The target is a DUF3575 domain-containing protein from Litoribacter ruber.

Target sequence: MKSCIKILFIILLMSLAYGSHAQKFRNSIYGEVLGNGLFYSINYERNILATEKVFLSPSVGLSSVGRNATGIPVMILAYFGGGNSSLETGLGYTGFYREEDFLNFMVPDKRTYFEHYSTARLGYRYESPKGFLFKVAFTPLYRFNTTYPFHEVYAPDGPAPRFIPSGGIGFGKSF

Starting nanobody, numbered sequentially like the target: DVQLQASGGGSVQAGGSLRLSCVASQNILRFFELGWYRQVPGSQRERVALINFGSISYAGSVEGRFTISRDNAKNSIYLQMNNLKPEDSAVYYCRADGFDVYWGQGTQVTVSS

Folding the sequences together gives this model.
């Protein structure tokens, strides 16, 4: 049983590789301003499933937000269109690791916490024949939870929801 | 850096009203969340009211009695506190969140029975 599952997984991976070989470019790296990372991010996406007009690509990135926050946007992207231009859609998650200065009874202290956002993309992807990549998208974020490993701010009614109507512009390279 | 100056505290009898003000040294449009917190000595600082893009939230203990507002032209946020109770006595702090976080110095509110 376990050996059959491993063989099926290898066959699936090989099938994705053959499908990948049928396309000119399957990997992309791009930088983005604002977007799902809120400020500056570098993102990698890989096409794992392709049909004539629909492409599915998981992505992961790393963002920097001010001096005190690092984000990891993770998305599933679906593209519609078979040419150099496509409609970009996506759903995902961005976690932010944040650090906050705190003053308690005149004693300076630093506290860390983690913010959890659901996020989406709706926009446009252009890819030139040589692999130049341009994106523009509406990228809303909904913080839905905050984790306080050292409870610095008391919130008896739970975390307050936060909505950020962000958008992004990105440039990069497919290969 | 951003400085936040809170004012408007004082003493009032139960059932009275106060209006707190918090003035920022920079344009408050740069912050995606602004709000008020309060702290009683010996307790953790607790959320009172938040204002962010398109929404306002209140702690359950103050909902219906307190109103947060902002004035972008004056770089200020306000907390209108009505029907004050002795348990509302605390030091009130304003907070601004815009990539970095800033706190005000605090203003004392005392409600006598």
């Amino acid at each position: 049983m376990k050996s059959c599952i491993k063989i099926l997984f290898i066959i699936l991976l090989m099938s994705l590789a053959y499908g990948s070989h049928a396309q000119k470019f399957r990997n992309s790296i791009y930088g983005e301003v604002l977007g799902n990372g809120l400020f500056y991010s570098i993102n990698y996406e890989r096409n794992i499933l392709a049909t004539e007009k629909v492409f599915l690509s998981p992505s992961v990135g790393l963002s920097s937000v001010g001096r005190n926050a690092t984000g990891i946007p993770v998305m599933i992207l679906a593209y519609f269109g078979g040419g150099n231009s496509s409609l970009e859609t996506g759903l995902g998650y961005t976690g932010f690791y944040r650090e906050e200065d705190f003053l308690n009874f005149m004693v300076p202290d630093k506290r860390t916490y983690f913010e959890h956002y659901s996020t989406a993309r709706l926009g446009y992807r252009y890819e030139s024949p040589k692999g130049f990549l341009f994106k523009v998208a509406f990228t809303p974020l909904y913080r839905f939870n905050t984790t306080y490993p050292f409870h610095e701010v008391y919130a008896p009614d739970g975390p307050a929801p936060r909505f950020i109507p962000s958008g992004g512009i990105g440039f990069g390279k497919s290969f | 850096d951003v400085q936040l100056q809170a004012s408007g505290g004082g003493s009032v009898q139960a059932g009275g009203s106060l209006r707190l003000s918090c003035v920022a040294s920079q344009n408050i449009l740069r912050f995606f969340e602004l709000g008020w917190y309060r702290q009683v000595p010996g307790s953790q600082r607790e959320r009172v009211a938040l204002i962010n893009f398109g929404s306002i939230s209140y702690a359950g203990s103050v909902e219906g009695r307190f109103t947060i507002s902002r004035d972008n032209a004056k770089n200020s946020i306000y907390l209108q506190m009505n029907n004050l109770k002795p348990e509302d006595s605390a030091v009130y702090y304003c907070r601004a969140d815009g990539f970095d976080v800033y706190w005000g110095q605090g203003t004392q509110v005392t409600v006598s029975s």

All structures and effects described here are computed predictions, not measurements.

Problem: The starting nanobody, the first parent, receives A to M at position 59 (CDR2) and R to E at position 95 (CDR3). A59 grazes target D157, while R95 forms a salt bridge with target E100 and lies near target R162. Where does this variant land relative to the parent?

Solution: Far below it in predicted binding, so the parent stays. No reliable binding pose emerges. Facing target E100 with another acid is a plausible cause, but the two changes cannot be separated.

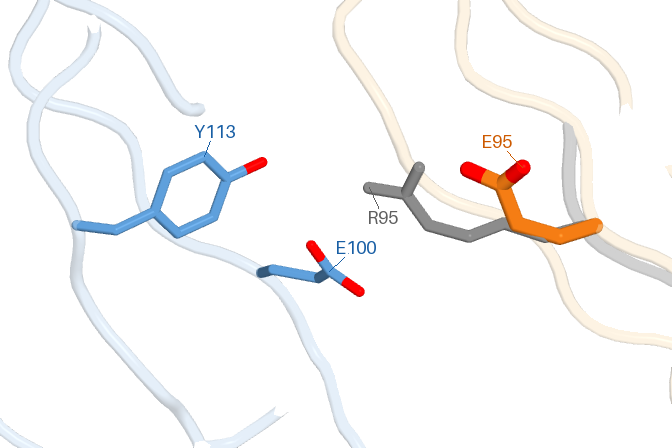
R to E at position 95, overlaid on the parent's pose, with the old side chain gray, the new one orange and target E100 and Y113 blue. Dashes in these pictures mark polar contacts in a single prediction; only those that persist from model to model count as bonds in the text.

Problem: Binder E33 (CDR1) forms salt bridges with target R143 and R162. Is E to L at position 33 a good or bad idea for binding?

Solution: A bad idea; predicted binding drops sharply. The variant cannot be placed with confidence, probably because leucine offers the arginines no opposite charge.

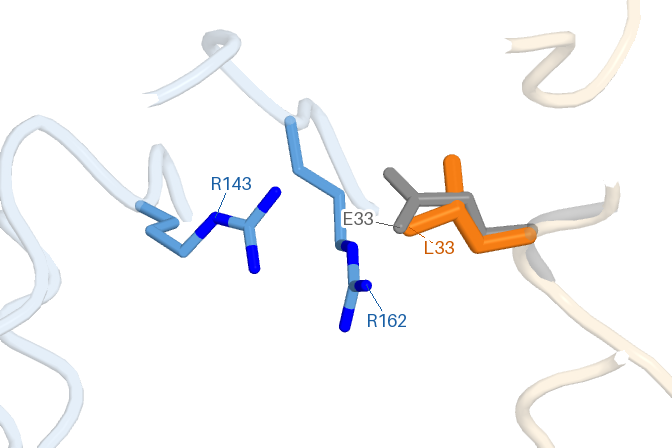
E to L at position 33, overlaid on the parent's pose beside target R143 and R162.

Problem: The same glutamate also rests against target R162. Characterise the effect of E to W at position 33.

Solution: Strongly unfavourable: modelled binding suffers, and no dependable pose is found. Tryptophan can stack on arginine, but that apparently cannot replace the salt bridges.

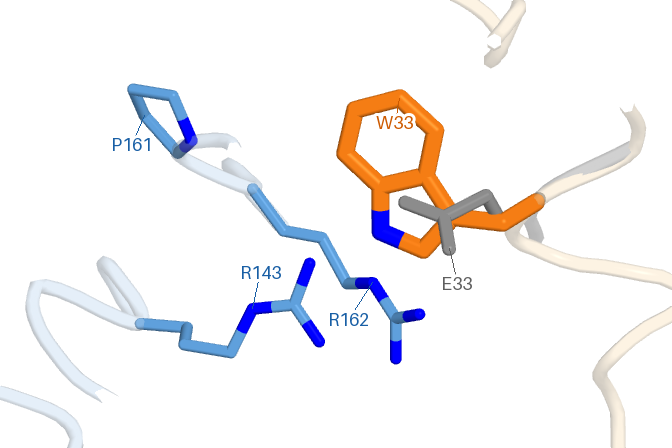
E to W at position 33, overlaid on the parent's pose beside target R143, P161 and R162.

Problem: Binder F32 (CDR1) has no consistent target contact. Where does F to N at position 32 land?

Solution: Far below the parent in predicted binding, with an uncertain pose. The parent's contacts do not explain this, though a large aromatic residue may help shape the loop.

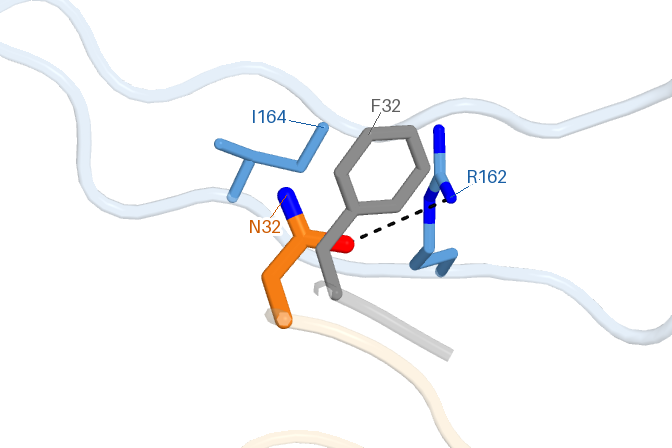
F to N at position 32, with target R162 and I164.

Problem: Binder S57 (CDR2) just brushes target A160. Is S to T at position 57 a good or bad idea?

Solution: A good idea: predicted affinity rises, and this variant becomes the parent. T57 settles against target A160, probably because its extra methyl group suits that small nonpolar residue. Binder Q39 also gains a hydrogen bond to target N104, and binder N52 packs against target R162.

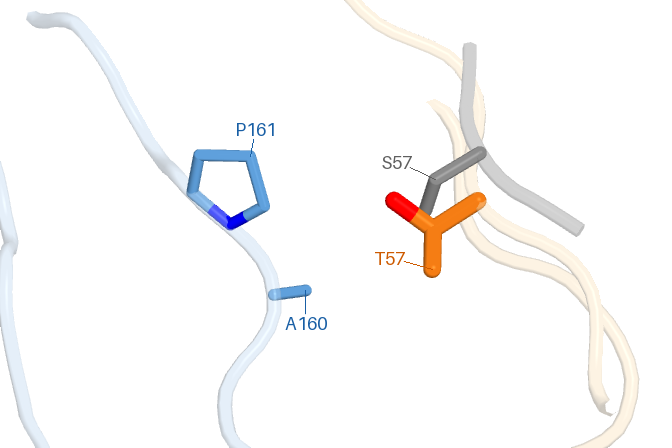
S to T at position 57, with target A160 and P161.

Problem: Binder F53 (CDR2) lies against target F163 and P165. Characterise the effect of F to V at position 53.

Solution: Neutral: predicted binding is about the same, and the parent stays. Valine only skims target F163, and some packing elsewhere is lost, yet the ring at this position seems dispensable.

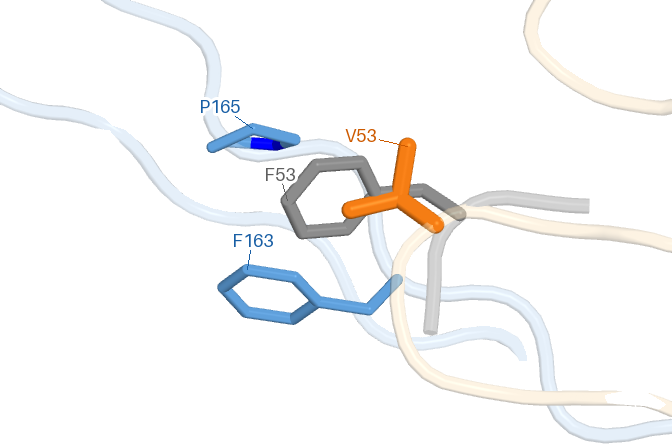
F to V at position 53, with target F163 and P165.

Problem: Binder N52 (CDR2) hydrogen-bonds to the backbone of target P161 and leans on target R162. Where does N to D at position 52 land?

Solution: Far below the parent, with no convincing pose predicted. Despite the nearby arginine, aspartate may fit poorly because it cannot donate a hydrogen bond to a backbone carbonyl.

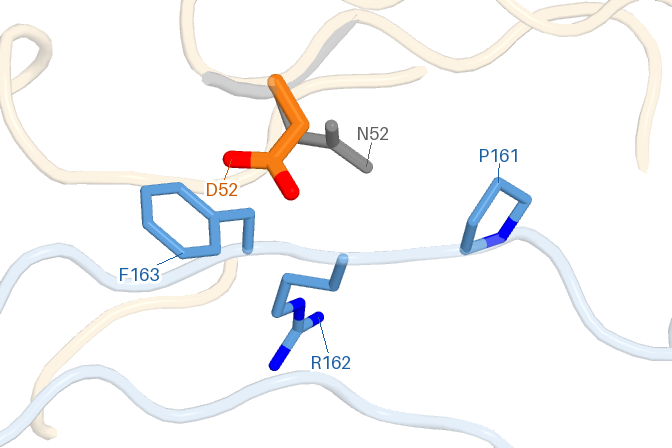
N to D at position 52, overlaid on the parent's pose beside target P161, R162 and F163.

Problem: In the current parent, binder F32 contacts target F39 and I164. Is F to W at position 32 a good or bad idea?

Solution: A good idea: computed binding improves, and the change is kept. W32 packs against target L38 and I164, while binder F99 shifts from target L38 and F96 to target L34 and F39. The larger ring may fill this hydrophobic patch better, which fits asparagine's poor showing. Binder T57 loses its packing against target A160.

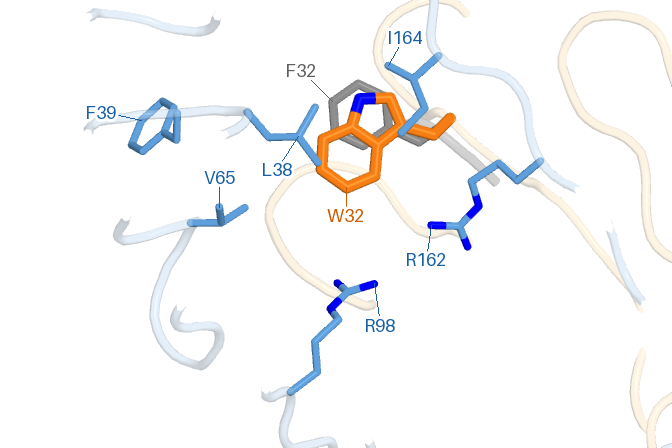
F to W at position 32, with target residues including L38, F39 and I164.

Problem: Binder E33 pairs with target R143 and R162, and binder N52 contacts target P161 and R162. Characterise the effect of E to L at position 33 together with N to F at position 52.

Solution: Strongly unfavourable for predicted binding, leaving no trustworthy pose. Losing the salt bridges may be enough, since L33 alone fares similarly, so the effect of F52 is unknown.

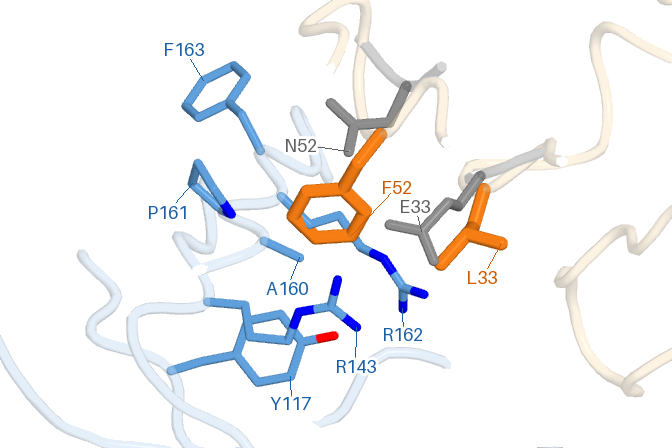
E to L at position 33 and N to F at position 52, overlaid on the parent's pose near target R143, P161 and R162.

Problem: Binder D97 (CDR3) forms salt bridges with target R98 and R162, near target E115, while binder E33 pairs with target R143 and R162. Where does E to R at position 33 plus D to M at position 97 land?

Solution: Far below the parent in predicted binding, with the pose unresolved. Removing both acids and adding a positive charge probably suits the target's arginines poorly, although neither change is isolated.

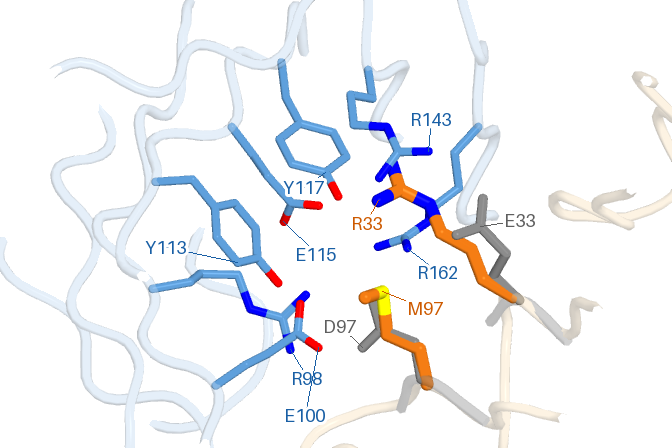
E to R at position 33 and D to M at position 97, overlaid on the parent's pose near target R98, R143 and R162.

Problem: Binder S55 (CDR2) lightly touches target P161. Is S to K at position 55 a good or bad idea?

Solution: Neither, really. Predicted binding holds steady, and the parent stays. Lysine also only grazes target P161, apparently finding no partner for its charge. The hydrogen bond from binder N52 moves along the target backbone from P161 to F163.

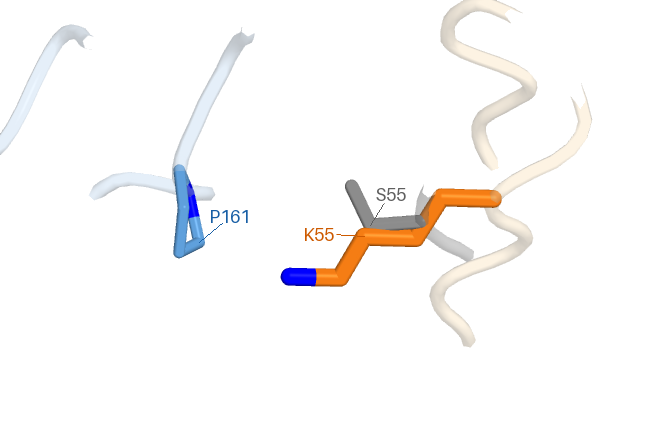
S to K at position 55, with target P161.

Problem: Binder F53 rests on target F163 and P165, and binder S55 brushes target P161. Characterise the effect of F to L at position 53 together with S to L at position 55.

Solution: Favourable: modelled binding improves, and both changes enter the parent. L53 packs against target F163, while L55 lightly touches target P161 and F163. Binder T57 regains its packing against target A160, and binder N52 switches its hydrogen bond to the backbone of target F163. The leucines may suit this nonpolar stretch, but this variant alone cannot divide the credit.

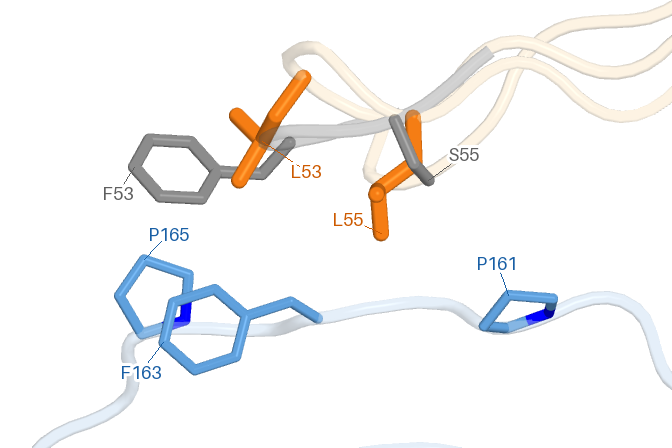
F to L at position 53 and S to L at position 55, with target P161, F163 and P165.

Problem: Binder T57 sits against target A160. Where does T to S at position 57 land?

Solution: Below the parent in predicted binding, so threonine stays. Serine only skims target A160 and P161, and a hydrogen bond gained between binder W103 and target E100 does not compensate. Again, the methyl group appears useful.

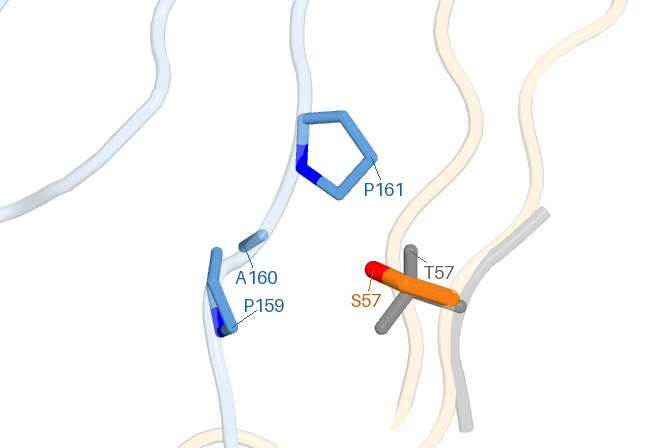
T to S at position 57, with target P159, A160 and P161.

Problem: Binder L55 makes only glancing contact with target P161 and F163. Is L to S at position 55 a good or bad idea?

Solution: A bad idea; predicted binding drops, and leucine stays. Serine gains a hydrogen bond to the backbone of target P161, and binder N52 moves its own bond back there from target F163. Leucine thus helps alongside L53, though the contacts do not show why: the N52 bond to target F163 brings no gain in the K55 variant.

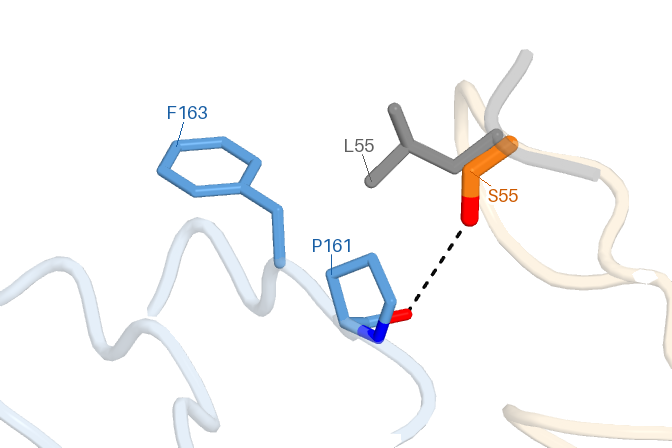
L to S at position 55, with target P161 and F163.

Problem: Binder Y58 (CDR2) grazes target D157. Characterise the effect of Y to Q at position 58.

Solution: Neutral: predicted binding is essentially unaltered, and the parent stays. Glutamine makes no lasting target contact, suggesting that this position contributes little. Binder W103 gains a hydrogen bond to target E100.

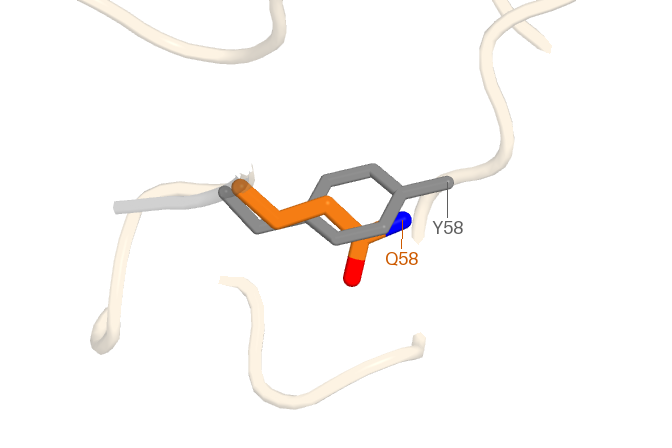
Y to Q at position 58, with no target residue near enough to draw.

The best design overall carries W32, L53, L55 and T57. It is predicted to bind far better than the start, with a confidently modelled interface.

Final sequence: DVQLQASGGGSVQAGGSLRLSCVASQNILRFWELGWYRQVPGSQRERVALINLGLITYAGSVEGRFTISRDNAKNSIYLQMNNLKPEDSAVYYCRADGFDVYWGQGTQVTVSS

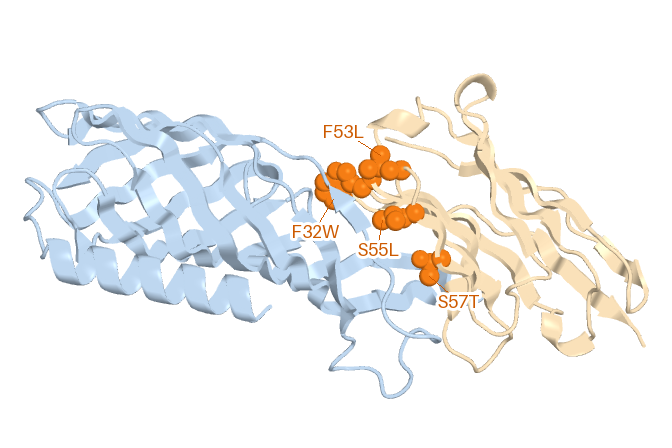
The final complex, with the target pale blue, the binder pale orange and side chains that differ from the start as orange spheres.

Against this target, the predictions favour acids at binder positions 33 and 97, facing target R98, R143 and R162, and arginine at binder position 95, facing target E100. Of these positions, only 33 is tested alone. They also favour a large aromatic at binder position 32 for target L38 and I164, and asparagine at binder position 52 to bond with the target backbone. Along target A160, P161 and F163, they prefer binder T57 and the L53 and L55 pair, although position 53 tolerates valine and position 58 glutamine. The changes to avoid are replacing the acid at binder position 33, putting aspartate at 52 or asparagine at 32, and returning 55 or 57 to serine.